Biochemist: The target is the bacterial protein YjdM: MKPLPNCPKCNSEYTYEDGSILVCPECAHEWSLVAEAEQVEEEKVVKDANGSILKDGDAVTVIKDLKVKGSSSTLKIGTKVKSIRLVEGDHDIDCKIDGFGPMKLKSEFVKKA

The starting antibody Fv, numbered sequentially along each chain, is: VH: QVQLQESGPGLVKPSETLSLTCTVSGFSVSGANWHWVRQAPGKGLEWLGVIRKNGSTNYNTPFTSRLTISVDTSKNQFSLKLSSVTAADTAVYYCARSDKLAFDHWGQGTLVTVSS VL: EIVLTQSPDFQSVTPKEKVTITCRASQSVNNFLHWYQQKPDQSPKLLIKHVSELESGIPSRFSGSGSGTDFTLTINSLEAEDAATYYCQQFSRIPITFGQGTKLEIK

Computed backbone of the complex, before any changes:
């Protein structure tokens, strides 16, 4: 048996097992490692403008005209992006668009195709 | 000083319900986790169950259908009810506080005899 | 359920001698292993918590050691007042369990 994790709420080391549940006697928090794994996955979810979940490799469509930094050209509403890569940061989509090259987009300005 | 004192009838008839109360002084009953432990005459210690700060309970497997632990914050007490008792339930009953998973305070214990 | 097995069940000991009591757990209890002393007609008294941490007010002749599944309570230079039954207890997993006890008597 591996050592039990500290309480995720108060970081107490005095956690114990009660069946599939872990219990912290210090703050009375109860949790399951399965439920925490599901919550962590949900926290990493990136959604498009319609609330649809985005994943690496998805195709998306731009939903508003976007100015391209360093260019006089505008990325028009309806532009299709064949494949995206999710990245950290303010612009959470990394992609390559025909005619514009590599660029980053915000997930709030696309919809899943 | 934290003090715990068990109270209740010392004699209970078979098939009836054993009912005990632990009075806590010097500490709020809502601030800790509280346990019942018993000891049959000449035997070792047996954990019965816990009531936690959040009011949740956990009972030792043989007692899950017969045991209820509850708290009364207005009287600063917690209680044990054990239904359908037999002679095998004859024991000294202790209430105890756990702190960092150790039982740091115990009541003096009360003998409960189950006899016709 | 975690079973705690103490050894020996009983020991008759001369004052001033060193006494060693062992507790073996059927699976790891990490460091959530505690020792209690119980004198006749008294409630248990916490001696040592978390394997080796001496409870306040307990004489320094008592010590604990071990890890995982194998634990030891040591009384270094036994005194007459140490005649009692000693229990180990784990709180790593519900249900909480105690060892069967080790009774020490004075010769």
């Amino acid at each position: 048996m591996k050592p039990l994790p500290n309480c995720p709420k108060c970081n107490s080391e005095y956690t114990y097992e009660d069946g599939s549940i872990l219990v912290c006697p210090e703050c009375a928090h109860e949790w399951s490692l399965v439920a925490e794994a599901e919550q962590v996955e949900e926290e990493k979810v990136v959604k498009d403008a319609n609330g649809s979940i985005l994943k690496d490799g998805d195709a998306v469509t731009v939903i508003k005209d976007l100015k391209v930094k360093g260019s006089s050209s505008t990325l028009k509403i309806g532009t299709k992006v064949k494949s995206i890569r999710l990245v950290e940061g303010d612009h959470d989509i990394d992609c390559k668009i025909d005619g514009f090259g590599p660029m980053k987009l915000k997930s709030e300005f696309v919809k899943k195709a | 000083q934290v003090q715990l004192q068990e109270s209740g009838p010392g004699l209970v008839k078979p098939s009836e319900t054993l009912s005990l109360t632990c009075t806590v002084s010097g500490f709020s009953v809502s601030g800790a986790n509280w346990h019942w432990v018993r000891q049959a005459p000449g035997k070792g210690l047996e954990w019965l169950g816990v009531i936690r700060k959040n009011g949740s309970t956990n009972y030792n497997t043989p007692f899950t259908s017969r045991l209820t632990i509850s708290v009364d914050t207005s009287k600063n007490q917690f209680s044990l009810k054990l239904s359908s008792v037999t002679a095998a339930d004859t024991a000294v009953y202790y209430c105890a506080r756990s702190d960092k998973l150790a039982f740091d305070h115990w009541g003096q214990g009360t003998l409960v005899t189950v006899s016709s | 359920e975690i079973v705690l097995t103490q050894s020996p069940d009983f020991q008759s000991v001369t004052p001033k001698e060193k006494v060693t009591i062992t507790c073996r757990a059927s699976q790891s209890v990490n460091n959530f292993l505690h020792w209690y002393q119980q004198k006749p007609d008294q409630s248990p008294k916490l001696l040592i918590k978390h394997v080796s941490e001496l409870e306040s007010g307990i004489p320094s002749r008592f010590s604990g050691s071990g890890s995982g599944t194998d634990f030891t309570l040591t009384i270094n230079s036994l005194e007459a007042e140490d005649a009692a039954t000693y229990y180990c207890q784990q709180f790593s997993r519900i249900p909480i369990t105690f060892g069967q006890g080790t009774k020490l008597e004075i010769k």

Structural biologist: Every structure and change in binding here is predicted rather than measured.

Biochemist: What does asparagine in place of heavy-chain Ser56 do?

Structural biologist: The serine hydrogen-bonds to target Glu30. The mutant ranks higher and becomes the running best. Asparagine keeps that bond, while heavy-chain Arg52 gains contact with target Val23 and loses its salt bridge to target Asp18. That trade doesn't clearly explain the gain.

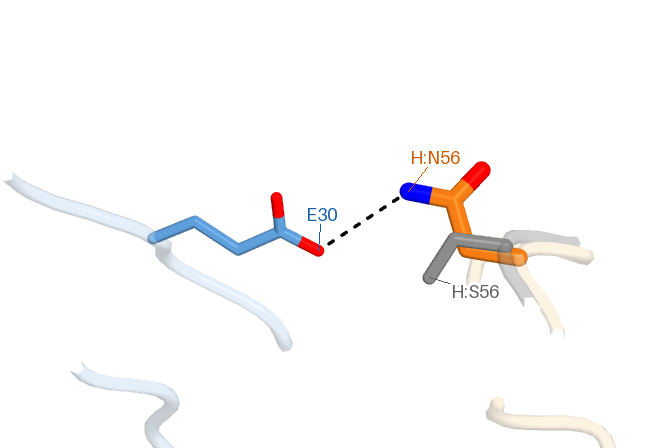
Asparagine (orange) in place of heavy-chain Ser56 (gray), with target Glu30 (blue). Only one of the repeated predictions is pictured each time, with dashes for its possible hydrogen bonds; some don't hold up in repeat predictions, and the text doesn't count them.

Biochemist: And tyrosines in place of heavy-chain Asn33 and Leu101?

Structural biologist: Asn33 hydrogen-bonds to the backbone of target Pro25, and Leu101 rests against target Tyr14, Tyr16 and Pro25. This mutant scores far below the running best. No reliable pose emerges; the rings may crowd the interface, but neither can be singled out.

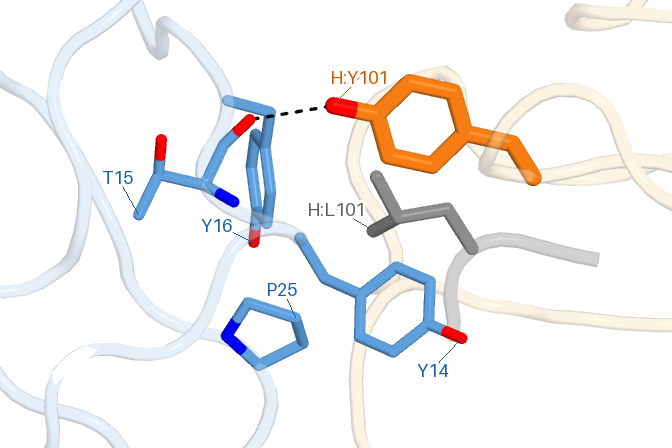
Tyrosine in place of heavy-chain Leu101, with target Tyr14, Tyr16 and Pro25.

Biochemist: What about tryptophan in place of light-chain Phe32?

Structural biologist: The phenylalanine lies against target Tyr14. Predicted affinity is higher, so tryptophan is carried forward. It still meets Tyr14, reaches target Glu13 and hydrogen-bonds to the backbone of target Thr15. Its broader ring and NH donor probably account for the gain.

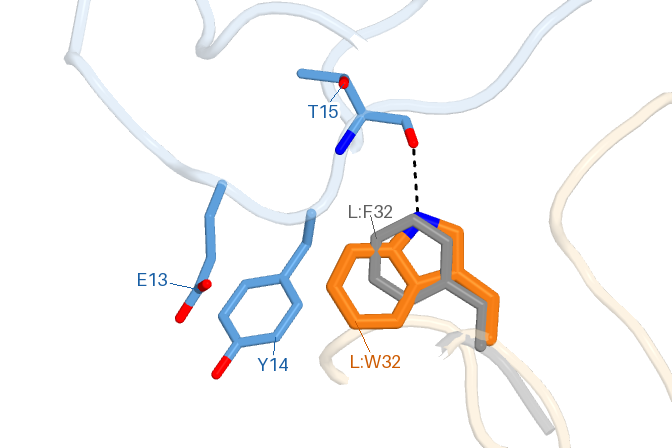
Tryptophan in place of light-chain Phe32, with target Glu13, Tyr14 and Thr15.

Biochemist: Tyrosine in place of light-chain Trp32, with isoleucine in place of heavy-chain Leu101?

Structural biologist: Trp32 spans target Glu13 to Thr15, and Leu101 touches target Tyr14, Tyr16 and Pro25. The pair ranks far lower. Isoleucine loses target Tyr16, although the new tyrosine touches it and bonds to the target backbone at Glu13 and Thr15. Isoleucine's branching may fit poorly, but either mutation could be responsible.

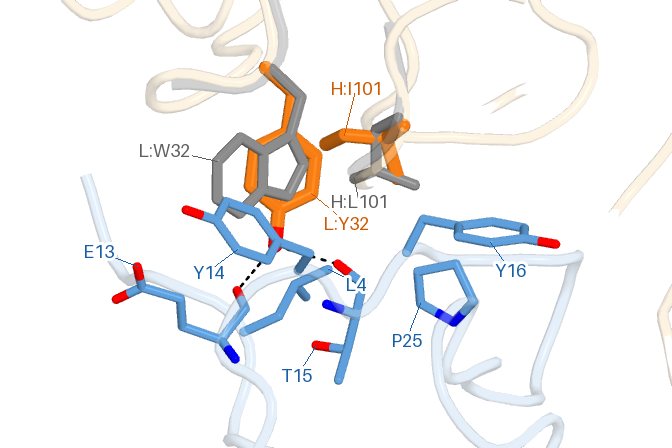
Tyrosine in place of light-chain Trp32 and isoleucine in place of heavy-chain Leu101, with target Glu13 to Tyr16 and Pro25.

Biochemist: How about tyrosine in place of heavy-chain Arg52, plus histidine in place of light-chain Arg93?

Structural biologist: Arg52 touches target Val23 and forms a salt bridge with target Glu30; Arg93 pairs with target Glu17. The mutant underperforms badly in silico. Its placement is uncertain, though removing positive charges facing an acidic surface could hurt.

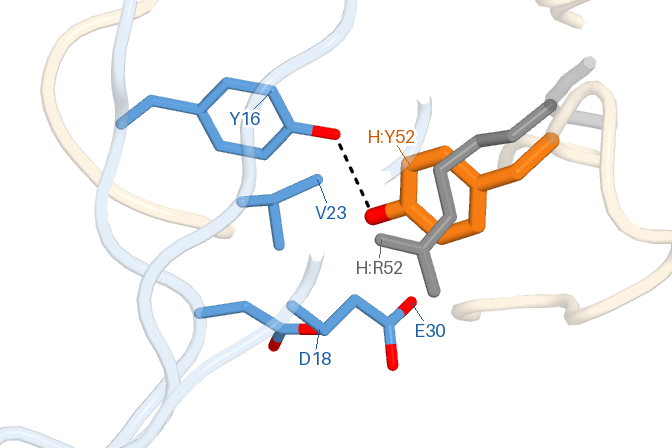
Tyrosine in place of heavy-chain Arg52, with target Tyr16, Asp18, Val23 and Glu30.

Biochemist: And tyrosine in place of heavy-chain Arg52, with alanine in place of heavy-chain Leu101?

Structural biologist: The arginine meets target Val23 and Glu30, the leucine target Tyr14, Tyr16 and Pro25. Predicted affinity is much lower. There is no trustworthy pose, so lost charge and lost hydrophobic bulk are only plausible causes.

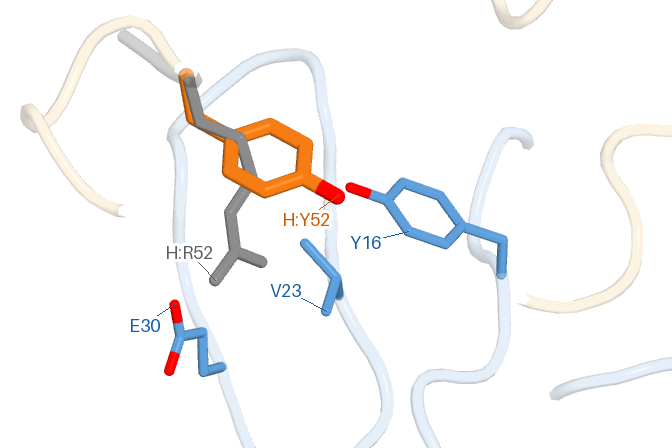
Tyrosine in place of heavy-chain Arg52, overlaid on the earlier design's pose, with target Tyr16, Val23 and Glu30.

Biochemist: Glutamine in place of heavy-chain Asn33, with leucine in place of light-chain Ile94?

Structural biologist: Asn33 bonds to the target backbone at Pro25. Ile94 touches target Tyr16 and Asp18 and pairs backbones with target Glu17. This mutant outperforms the running best in silico, and both mutations stay. Leucine keeps isoleucine's contacts. Glutamine gives up the backbone bond, lies against target Tyr16 and Pro25, and hydrogen-bonds to Tyr16, as heavy-chain Arg52 now does. Its longer reach may help, but so may leucine's shape.

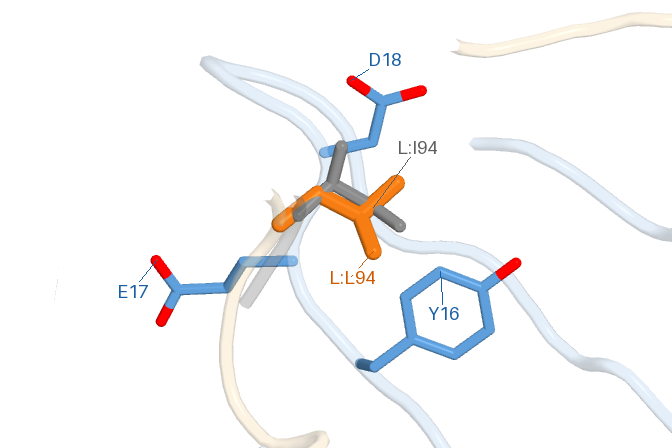
Leucine in place of light-chain Ile94, with target Tyr16, Glu17 and Asp18.

Biochemist: Does threonine in place of light-chain Ser92 matter?

Structural biologist: The serine's backbone hydrogen-bonds to that of target Glu17. The mutant ranks about level, so serine stays. Threonine makes the same bond, which presumably depends little on the side chain.

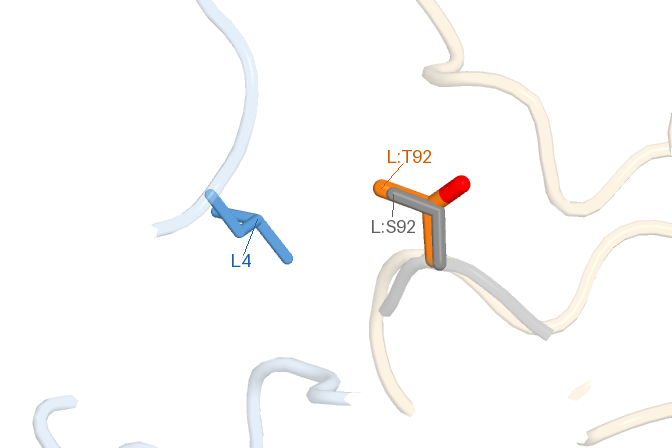
Threonine in place of light-chain Ser92, with target Leu4.

Biochemist: What of tryptophan in place of heavy-chain Gln33?

Structural biologist: Glutamine touches target Tyr16 and Pro25, hydrogen-bonding to the former. Tryptophan scores far below it. The ring contacts target Tyr16, Val23 and Pro25 and bonds to Pro25's backbone, but Tyr16 loses its hydrogen bonds to heavy-chain positions 33 and 52. Heavy-chain Asn54 also loses its bond to target Ala28. The bulk probably displaces its neighbours.

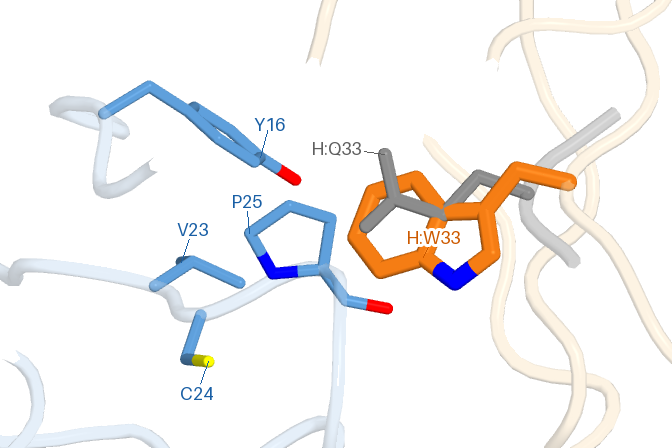
Tryptophan in place of heavy-chain Gln33, with target Tyr16, Val23 and Pro25.

Biochemist: Lysine in place of heavy-chain Arg52?

Structural biologist: In the running best, the arginine forms salt bridges with target Asp18 and Glu30, bonds to target Tyr16 and touches target Val23. Predicted affinity is essentially unchanged, and arginine remains. Lysine loses the Tyr16 bond but keeps the salt bridges and Val23 contact, suggesting that a long, positive side chain suffices.

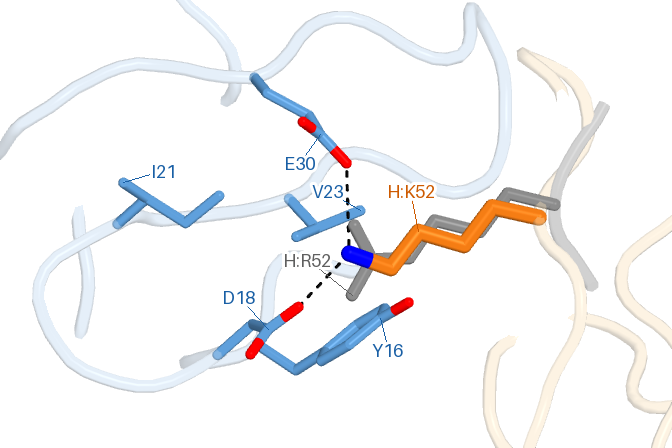
Lysine in place of heavy-chain Arg52, with target Tyr16, Asp18, Val23 and Glu30.

Biochemist: Valine in place of heavy-chain Gln33, together with tyrosine in place of heavy-chain Leu101?

Structural biologist: Both existing residues contact target Tyr16 and Pro25, and the leucine also meets target Tyr14. The mutant ranks much lower. It cannot be placed with confidence. Valine cannot make glutamine's hydrogen bond and tyrosine may be too large, but their effects aren't separable.

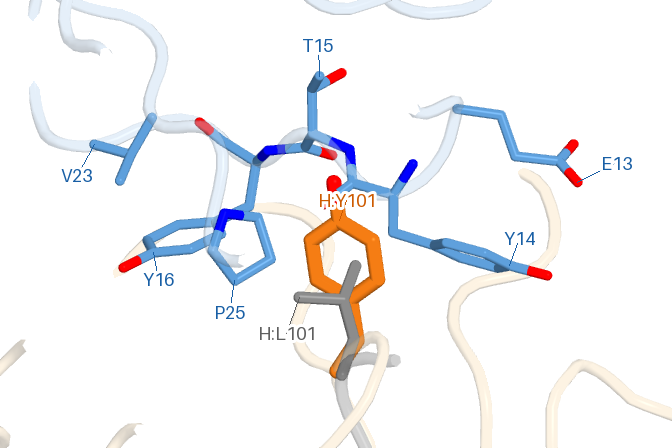
Tyrosine in place of heavy-chain Leu101, overlaid on the earlier design's pose, with target Tyr14, Tyr16 and Pro25.

Biochemist: How does phenylalanine in place of light-chain Leu94 fare?

Structural biologist: Leucine sits against target Tyr16 and Asp18, pairing backbones with target Glu17. Predicted affinity is far lower. Phenylalanine retains those contacts, while heavy-chain Asn54 loses its bond to the backbone of target Ala28. The ring may shift the fit, though the contacts hardly explain so large a drop.

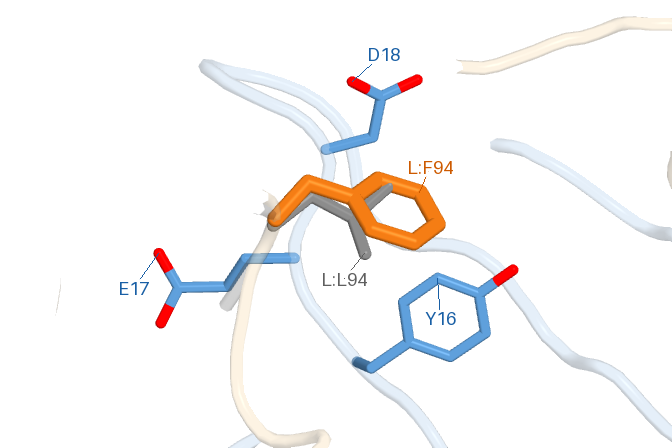
Phenylalanine in place of light-chain Leu94, with target Tyr16, Glu17 and Asp18.

Biochemist: And lysine in place of light-chain Arg93?

Structural biologist: The arginine lies along target Glu17 and forms a salt bridge with it. The two score about alike, so arginine is kept. Lysine touches Glu17 without the bridge, which suggests that the bridge itself adds little.

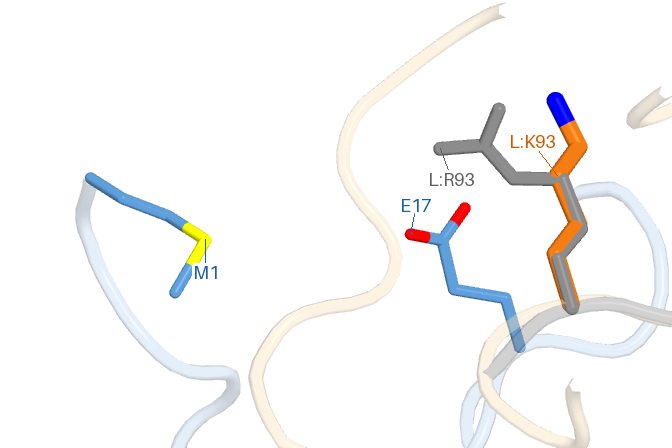
Lysine in place of light-chain Arg93, with target Met1 and Glu17.

Biochemist: Tryptophan in place of light-chain Phe91?

Structural biologist: Phenylalanine rests on target Tyr16. The mutant scores below the running best. Tryptophan also touches Tyr16, but heavy-chain Gln33 and Arg52 lose their hydrogen bonds to it, perhaps because the larger ring nudges it away.

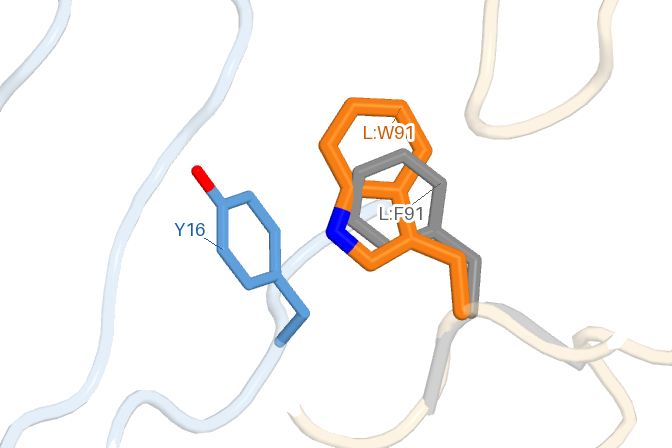
Tryptophan in place of light-chain Phe91, with target Tyr16.

Biochemist: What about histidine in place of heavy-chain Asn58?

Structural biologist: Asparagine touches and hydrogen-bonds to target Asp18. The ranking is about the same, and asparagine stays. Histidine reproduces both contacts, so either polar side chain seems adequate.

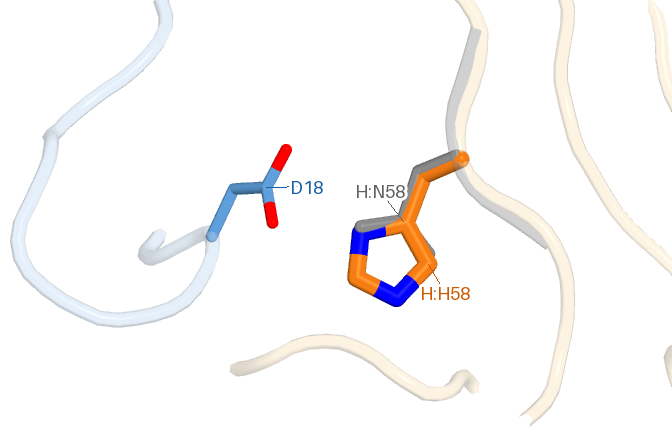
Histidine in place of heavy-chain Asn58, with target Asp18.

Biochemist: Which design is best overall?

Structural biologist: The one carrying heavy-chain Gln33 and Asn56 with light-chain Trp32 and Leu94. It ranks far higher than the start, and its interface is predicted with moderate confidence: VH: QVQLQESGPGLVKPSETLSLTCTVSGFSVSGAQWHWVRQAPGKGLEWLGVIRKNGNTNYNTPFTSRLTISVDTSKNQFSLKLSSVTAADTAVYYCARSDKLAFDHWGQGTLVTVSS VL: EIVLTQSPDFQSVTPKEKVTITCRASQSVNNWLHWYQQKPDQSPKLLIKHVSELESGIPSRFSGSGSGTDFTLTINSLEAEDAATYYCQQFSRLPITFGQGTKLEIK

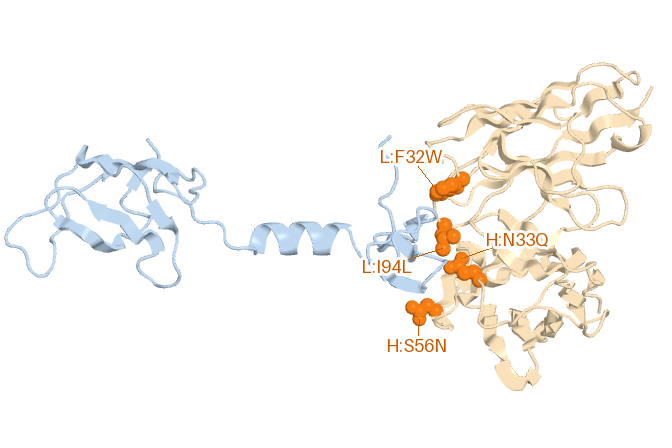
The final complex, with the target pale blue, the antibody pale orange and side chains that differ from the start as orange spheres.

Biochemist: So what does this target want from a binder?

Structural biologist: The predictions favor a close fit around target Tyr14, Tyr16 and Pro25. On the heavy chain, that means leucine at 101 and a hydrogen-bonding glutamine at 33; on the light chain, tryptophan at 32, phenylalanine at 91 and an aliphatic residue at 94. For the acidic target residues Asp18 and Glu30, they favor arginine or lysine at heavy-chain 52, supported by hydrogen-bond donors at heavy-chain 56 and 58. Light-chain 92 and 94 hold target Glu17 through their backbones.

They disfavor extra aromatic bulk near target Tyr16, at heavy-chain 33 or light-chain 91 and 94. Heavy-chain Leu101 also looks best left alone, although every replacement there comes with a second mutation.